A nanobody against a Streptomycetaceae Rieske iron-sulfur subunit

A tyrosine flanked by valine and leucine marks a short, hydrophobic strand near the N-terminus of the target, the ubiquinol-cytochrome c reductase iron-sulfur subunit from Streptomycetaceae. The binder was a 123-residue nanobody, numbered here sequentially rather than by an antibody scheme. All structures and changes in binding were predicted by a computational model, and none was measured.

Target sequence: MAAPGSGDPVYLQQPEEGRYTALSGVCTHSGCTVNPPEDGRFVCPCHNSCFDAATGAVLQGPATKALARFGITRTGDQLHLGTETA

Starting nanobody: QVQLQESGGGLVQAGGSLRVSCAASGRTSSISTTAWFRQAPGKEREFLAAMLRNGLRVYGDSVRGRFTISRDYAKNSVDLQLDGLRPEDTAVYYCAADKGPGVVHLGGNADYWGQGTQVTVSS

The two are predicted to dock like this:
């Protein structure tokens, strides 16, 4: 059974020690999957939109909307990934 | 290269429990995250839980409180304990692993996948 290409990627980032954020890897311009972060940025390979890896904010168009964020709740050594929050 | 092998699936009555295990072999020291997903026929693949190298456990919202991920050092495996099973939990359960520093992919684009183990819950 091959792994499906379905299921949008969600990147778990740690912008500060002990704090995690979850960002969609779906580019907000055309729906391509952004590359893994490099130098603090996600770069979409389709049209070179760039997003801040910590916040998902647009750094370079053509995308105009930030990457979607998912909720995270931490209880001790556990993280619970919730639904899209923005 | 890493090979993943799931085990522990089977048929269980509603309300019952199963433990599925993901044994890794090959160059396992490169694995940063081991995760469990499931997929029922006609449904999208669903993230269940992940175990990071530092011991942090991440759970998806749909299984909060019912499934527990753990590392079994004696078996060198990452296990998912499935409690309070319902017919809706019937699916193929897959193990996945990712390498690379500092970034966890939770959406299904993992570096390595197992073949899956069937869990069937009868009413």
């Amino acid at each position: 059974m091959a792994a499906p290409g379905s299921g949008d990627p969600v990147y778990l980032q740690q912008p500060e020690e002990g704090r995690y954020t979850a960002l969609s890897g779906v580019c907000t311009h055309s729906g391509c999957t952004v590359n893994p972060p490099e130098d603090g940025r996600f770069v979409c390979p389709c049209h070179n939109s760039c997003f801040d890896a910590a916040t998902g904010a647009v750094l370079q168009g053509p995308a105009t909307k930030a990457l979607a964020r998912f909720g995270i709740t931490r209880t001790g050594d556990q993280l619970h990934l919730g639904t899209e929050t923005a | 290269q890493v090979q993943l092998q799931e085990s522990g699936g089977g048929l269980v009555q509603a309300g019952g429990s199963l433990r599925v295990s993901c044994a890794a072999s090959g160059r396992t020291s490169s694995i940063s995250t081991t995760a469990w997903f499931r997929q029922a026929p006609g449904k999208e693949r669903e993230f269940l839980a992940a175990m990071l190298r530092n011991g942090l456990r991440v759970y998806g919202d749909s299984v909060r409180g019912r499934f527990t991920i753990s590392r079994d050092y004696a078996k060198n495996s990452v296990d998912l304990q499935l409690d309070g099973l319902r017919p809706e939990d019937t699916a193929v359960y897959y193990c996945a692993a990712d390498k690379g520093p500092g970034v966890v992919h939770l959406g299904g684009n993992a570096d390595y996948w197992g073949q899956g183990t069937q869990v069937t819950v009868s009413s």

Each variant was compared with the template, the best design up to that point. The first combined R57S and Y59F in CDR2 with H105Y in CDR3, positions without assignable contacts because the starting nanobody had no reliable placement. Predicted binding was stronger, and this became the template. S57 and F59 paired their backbones with the target's D77, L79 and L81, F59 lay against its Q78 and H80, and Y105 met its P9 and Y11. Pairing along a strand edge probably helped define the pose, though no single substitution could be credited.

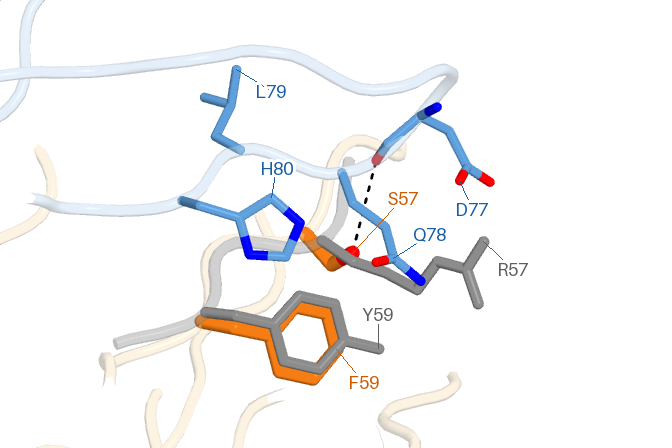
Y59F and R57S beside target D77 to H80, with old side chains gray, new ones orange and target residues blue. These views use one predicted model apiece and draw its polar contacts as dashes; only those that persist from model to model count as bonds in the text.

G100Q changed a CDR3 glycine that had no consistent contact. Predicted affinity was about the same, and the template stayed. Q100 reached target P36, but the pose shifted and other contacts were traded, perhaps offsetting the addition.

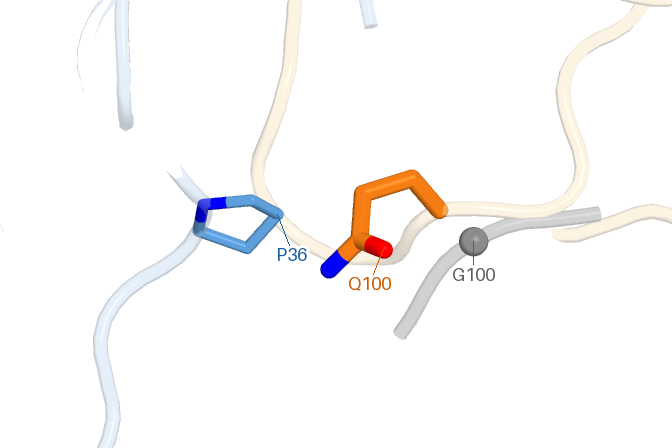
G100Q near target P36, with the old binder laid onto the new pose.

N54I, S57L and L106R replaced residues that grazed target Q14 and Y20, paired with its D77 and L79, and held its V10, respectively. Predicted affinity fell. No dependable pose emerged, possibly because arginine brought charge to a hydrophobic patch or leucine crowded the strand pairing.

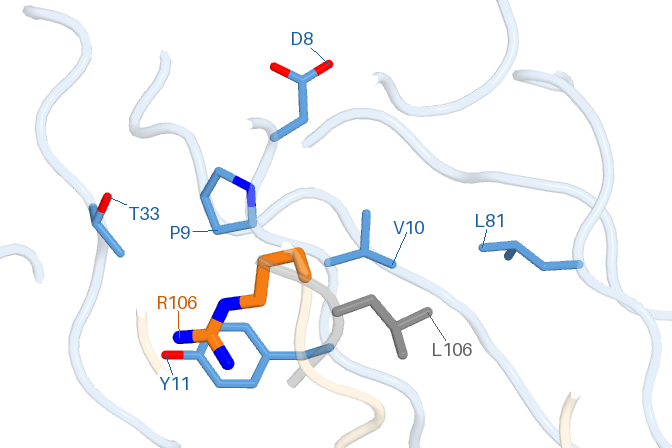
L106R near target V10 and L81, with the variant laid onto the earlier pose.

L106F alone altered the leucine that touched and backbone-bonded to target V10. Predicted binding was essentially unchanged, so leucine remained. F106 contacted target V10 and L81 without that bond, suggesting room for a larger hydrophobe at no net benefit.

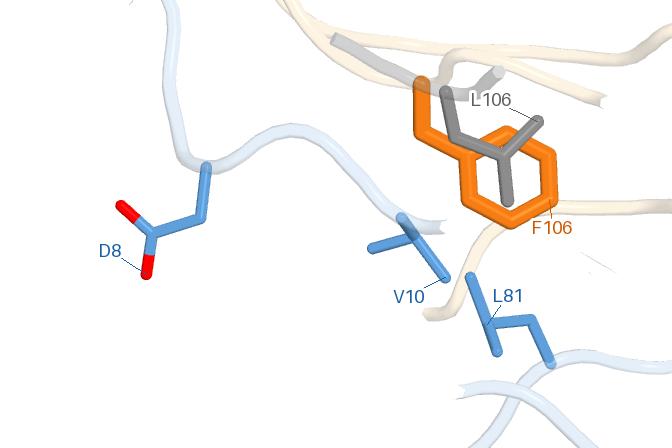
L106F beside target D8, V10 and L81.

The next variant carried S32A in CDR1, F59N, G100Q and G107K. S32 and G100 had lacked stable contacts, F59 had covered target Q78 and H80, and G107 had brushed its D8 to V10. The set was predicted to stabilize the complex and was carried forward. In a shifted pose, N59 kept the strand pairing and hydrogen-bonded to the target's L79 backbone, Q100 met its P36, and A32 stayed uninvolved. K107 backbone-bonded to target G7 and rested against G7 and D8. Lysine beside aspartate was plausibly favorable, but its contribution was not isolated.

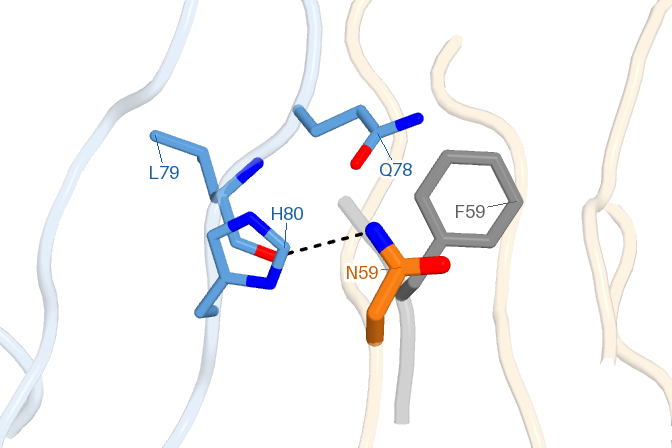
F59N beside target Q78, L79 and H80.

G102L added a side chain to a glycine backbone-bonded to target L12. Predicted affinity held level, and it was not adopted. L102 kept the bond and pressed against L12, while binder V58 lost target L81, so the changes may have cancelled.

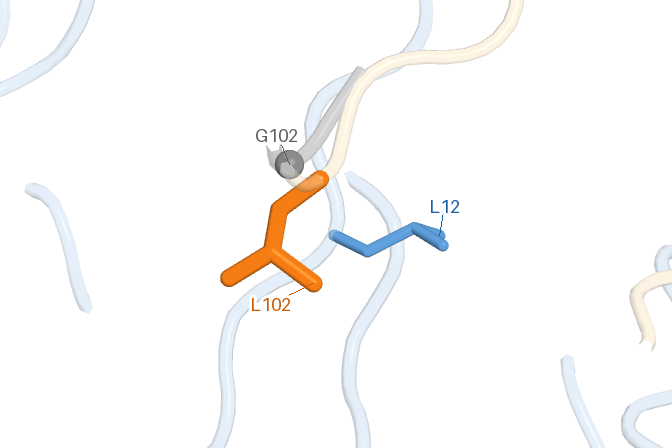
G102L beside target L12.

N109K replaced a CDR3 asparagine lying against target G5 and S6. Predicted affinity rose sharply, making this the template. K109 only skimmed target S6 and G7, while binder N59 switched a hydrogen bond from target L79 to Q78. These contacts hardly explained the gain; attraction to an acidic target or an effect on loop shape were possibilities.

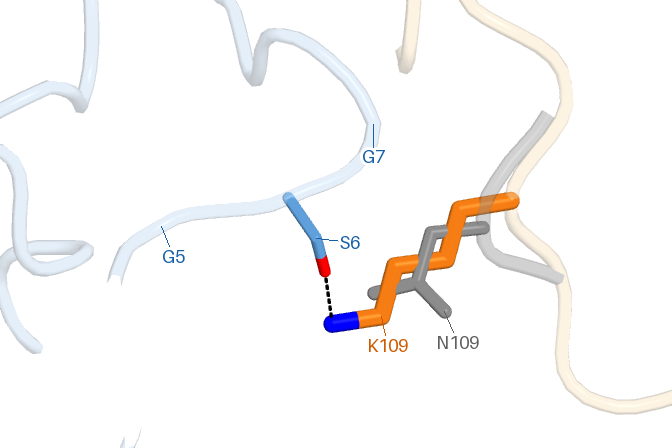
N109K near target G5, S6 and G7.

S57D, V58I and Y105W changed the serine paired with target D77 and L79, the valine against its L12 and L79, and the tyrosine on its G7 and P9. Predicted binding was far weaker. The model could not place this variant reliably; aspartate beside target D77 may have been repelled, or the larger residues may have fitted poorly.

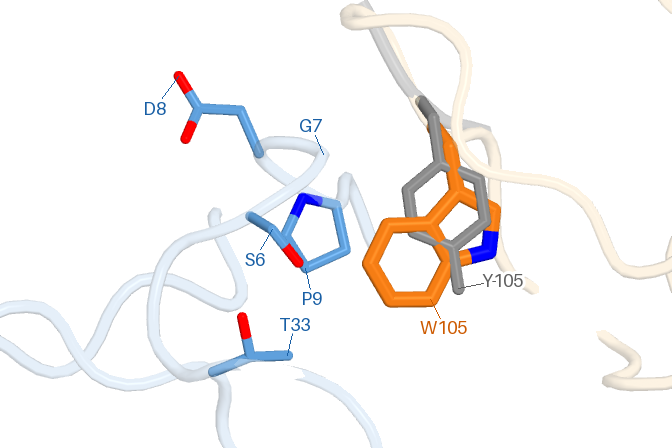
Y105W near target G7, D8 and P9.

S57E, V58Y, Y105K and L106Y revisited those positions and added the leucine resting on target V10 and F70. Predicted affinity dropped steeply. The pose became uncertain, perhaps from another acid near target D77 or from crowding by the new tyrosines.

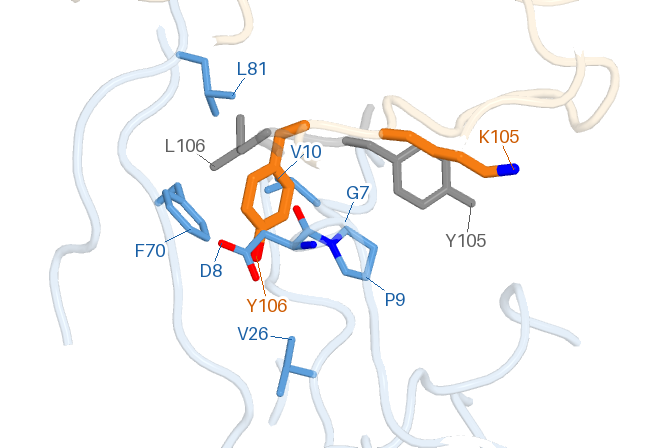
L106Y and Y105K near target P9, V10 and F70, with the variant laid onto the earlier pose.

G55A, L56Y and N59E altered a glycine grazing target D77, a leucine nestled against its Y20, D77 and L79, and the asparagine bonded to its Q78. Predicted affinity was much lower. A55 still grazed D77, Y56 hydrogen-bonded to target Y20 but lost L79, and E59 bonded to target Q78 and H80. The new polar bonds may not have repaid the lost hydrophobic contact and added negative charge.

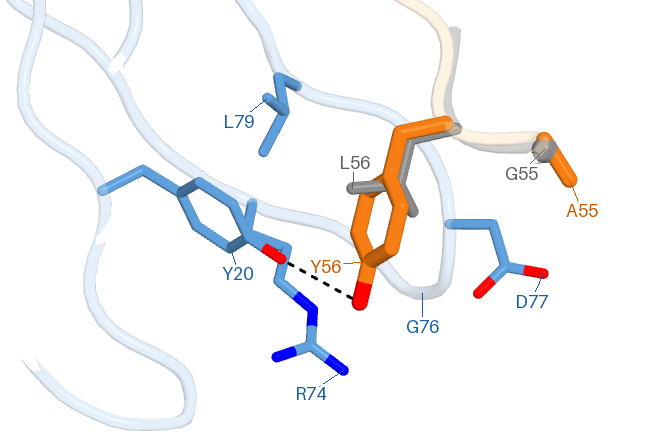
L56Y and G55A near target Y20, D77 and L79.

Q100L, Y105K, L106V and K107S changed the CDR3 residues touching target P36, G7 to V10, and F70. Together they were predicted to destabilize the complex greatly. No clear pose remained, plausibly because the aromatic contact with target P9 went and valine had less reach than leucine.

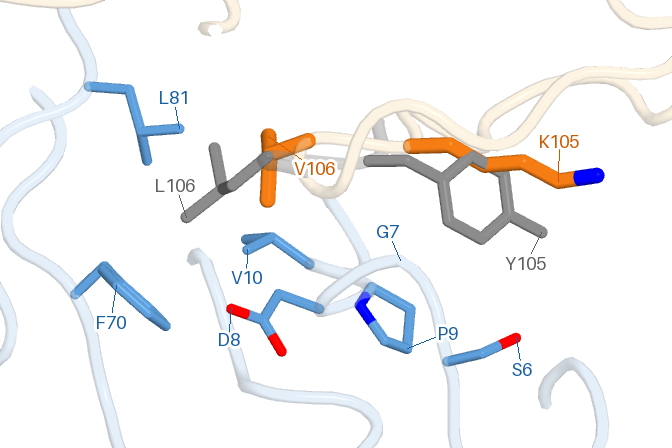
L106V and Y105K near target P9, V10 and F70, with the variant laid onto the earlier pose.

V103I, V104L and K109V replaced a valine on target P9 and Y11, another backbone-bonded to its V10, and the lysine skimming its S6 and G7. Predicted binding was much weaker. I103 and L104 preserved those contacts, L104 added target L12 and V109 met its G7, while binder Q100 lost P36. Given the earlier isolated gain, removing K109 was the likeliest cause.

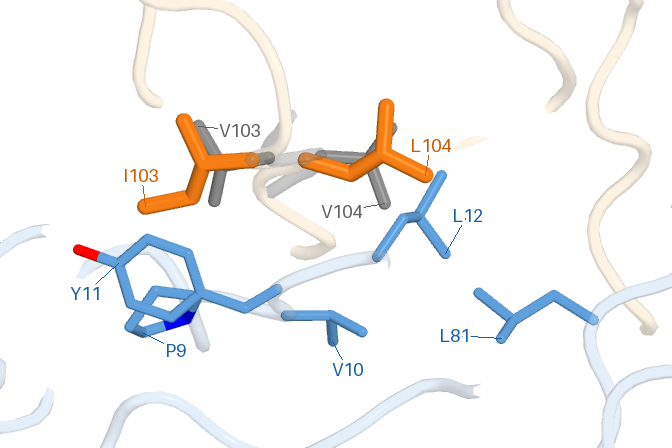
V104L and V103I along target P9 to L12.

L52G, S57Q, L106I and K109Q changed a CDR2 leucine just reaching target L12, the serine paired with its D77 and L79, the leucine on its V10 and F70, and the peripheral lysine. Predicted affinity fell a long way. Without a trustworthy pose the cause stayed open, though K109 had again been removed.

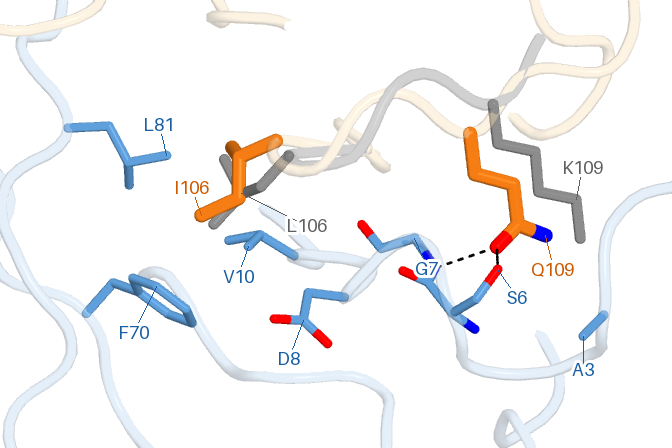
L106I and K109Q near target S6, G7, V10 and F70.

S57T, N59Y and Q100G altered the residues paired with target D77, L79 and L81, and the glutamine on its P36. Predicted affinity was far lower. T57 kept backbone pairing with L79 but bonded differently to D77, Y59 exchanged the target Q78 hydrogen bond for packing on Q78 and H80, and G100 lost P36. These modest changes only partly accounted for the fall.

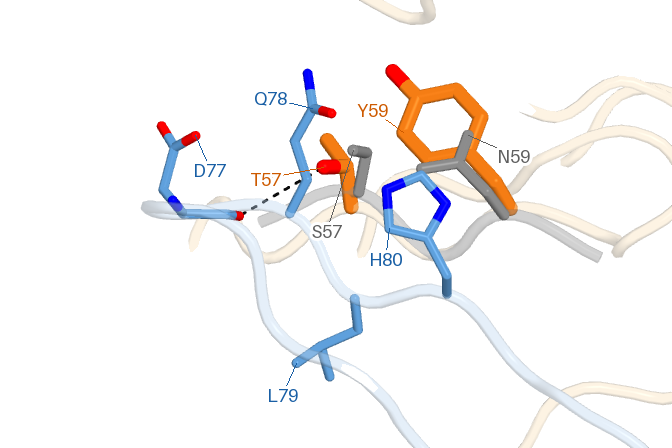
N59Y and S57T beside target D77 to H80.

G55L, L56F, V58T and G102T replaced residues facing target Y20, D77, L79 and L12. The combination was predicted to destabilize the complex severely. Its placement was unresolved; losing glycines may have strained the loops, and threonine made position 58 more polar against the target's leucines.

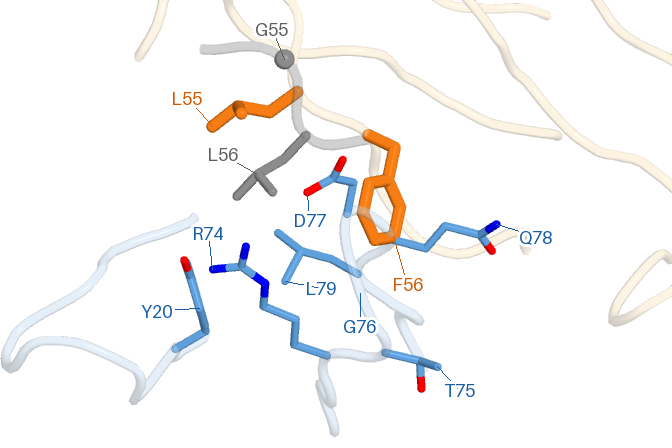
L56F and G55L near target Y20, D77 and L79, with the variant laid onto the earlier pose.

G55H, L56R, S57Y and N59L rewrote much of the CDR2 stretch running along target D77 to L81. Predicted binding came out far weaker. In a different pose, H55, Y57 and L59 paired with target D8, V10 and L12, and R56 lay on its V10 and F70. CDR2 had taken the strand previously held by CDR3, apparently a poorer arrangement.

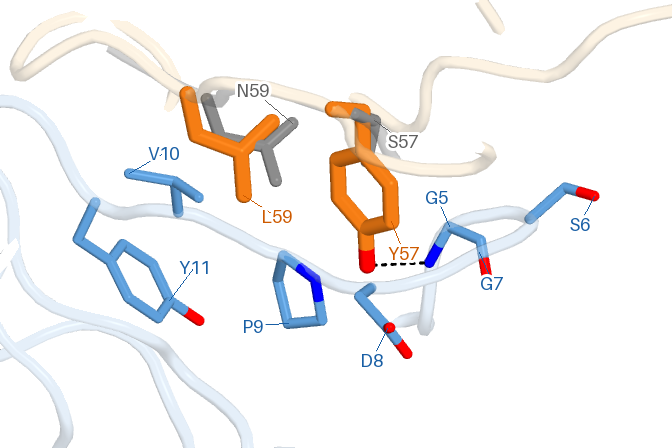
S57Y and N59L along target G5 to Y11, with the old binder laid onto the new pose.

L56I, S57T and G102N changed the leucine on target Y20, D77 and L79 and residues backbone-bonded to its D77, L79 and L12. Predicted affinity was lower. Those bonds survived, but I56 no longer reached target Y20 and binder N59 lost target Q78, hinting that leucine's shape suited position 56 better.

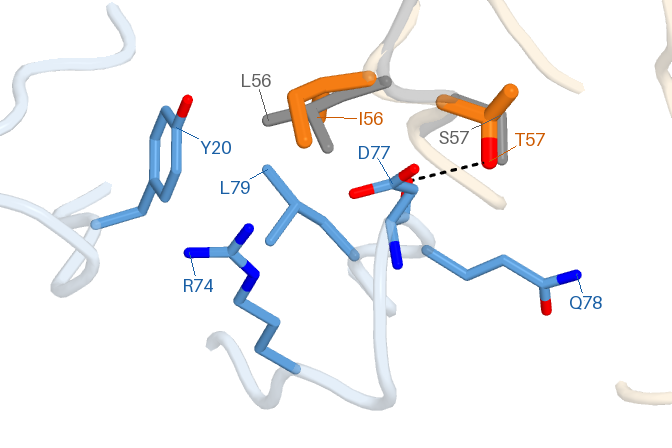
L56I and S57T near target Y20, D77 and L79.

S57G, G102K, Y105V and K107R replaced residues paired with target D77, L79 and L12 or lying along its G7 to P9. Predicted affinity fell heavily. G57 kept its pairing and R107 held target G7, but in a shifted pose K102 and V105 made only glancing contact, and binder L106 lost its bonds to target G7 and D8. CDR3 had probably loosened from its strand.

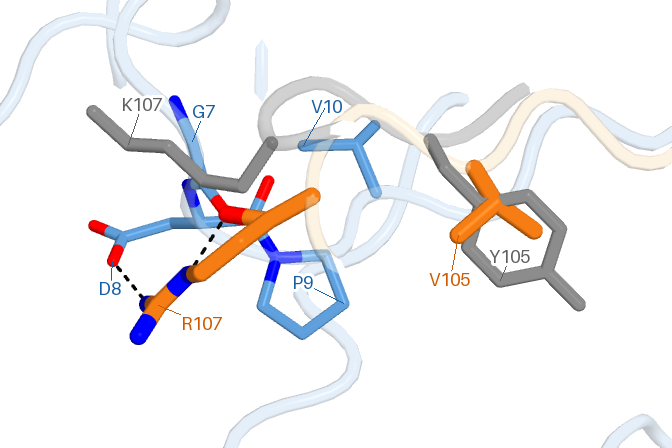
K107R and Y105V along target G7 to V10, with the old binder laid onto the new pose.

L56D, S57T, G102T and Y105D altered the leucine on target Y20, D77 and L79, residues paired with its D77, L79 and L12, and the tyrosine on its G7 and P9. Predicted binding was much weaker. No credible pose was found, perhaps because aspartates displaced hydrophobic contacts close to the target's own D77 and D8.

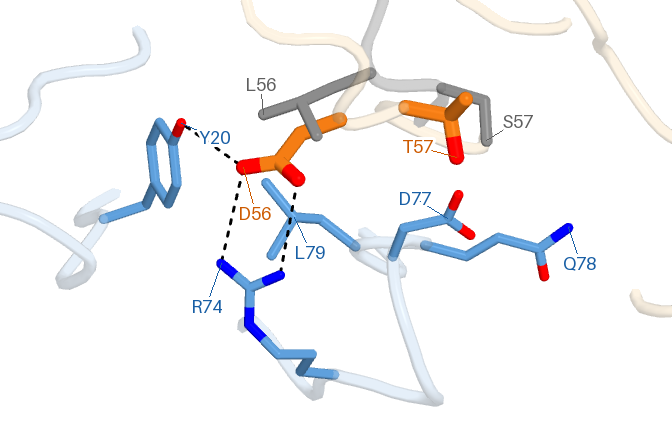
L56D and S57T near target Y20, D77 and L79.

The best design overall was the template established by N109K, carrying S32A, R57S, Y59N, G100Q, H105Y, G107K and N109K. Its interface was confidently modelled, and its predicted binding was far stronger than that of the starting nanobody.

Final nanobody: QVQLQESGGGLVQAGGSLRVSCAASGRTSSIATTAWFRQAPGKEREFLAAMLRNGLSVNGDSVRGRFTISRDYAKNSVDLQLDGLRPEDTAVYYCAADKQPGVVYLKGKADYWGQGTQVTVSS

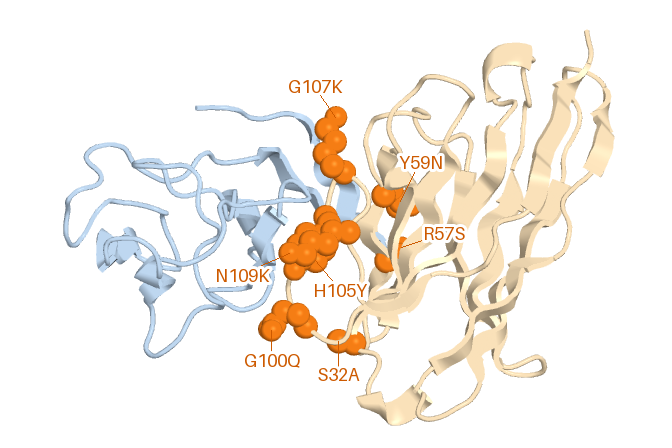
The final complex, with the target pale blue, the binder pale orange and side chains differing from the start as orange spheres.

The predictions favored backbone pairing along two target stretches: CDR2 positions 57 and 59 with D77 to L81, and CDR3 positions 102, 104, 106 and 107 with G7 to L12. On the binder, they favored a small serine at 57, polar asparagine at 59 beside target Q78, and aliphatic L56 and V58 against target Y20, L79 and L12. In CDR3 they favored V103 and aromatic Y105 around target P9, a hydrophobe at 106 against target V10 and F70, and lysines at 107 and 109, with K109 the only substitution predicted to help on its own. They disfavored variants with acidic residues near target D8 or D77, bulk at 57, or loss of Y105 or K109, although those cautions all came from combined substitutions. Extra packing at 100, 102 or 106 alone brought no predicted gain.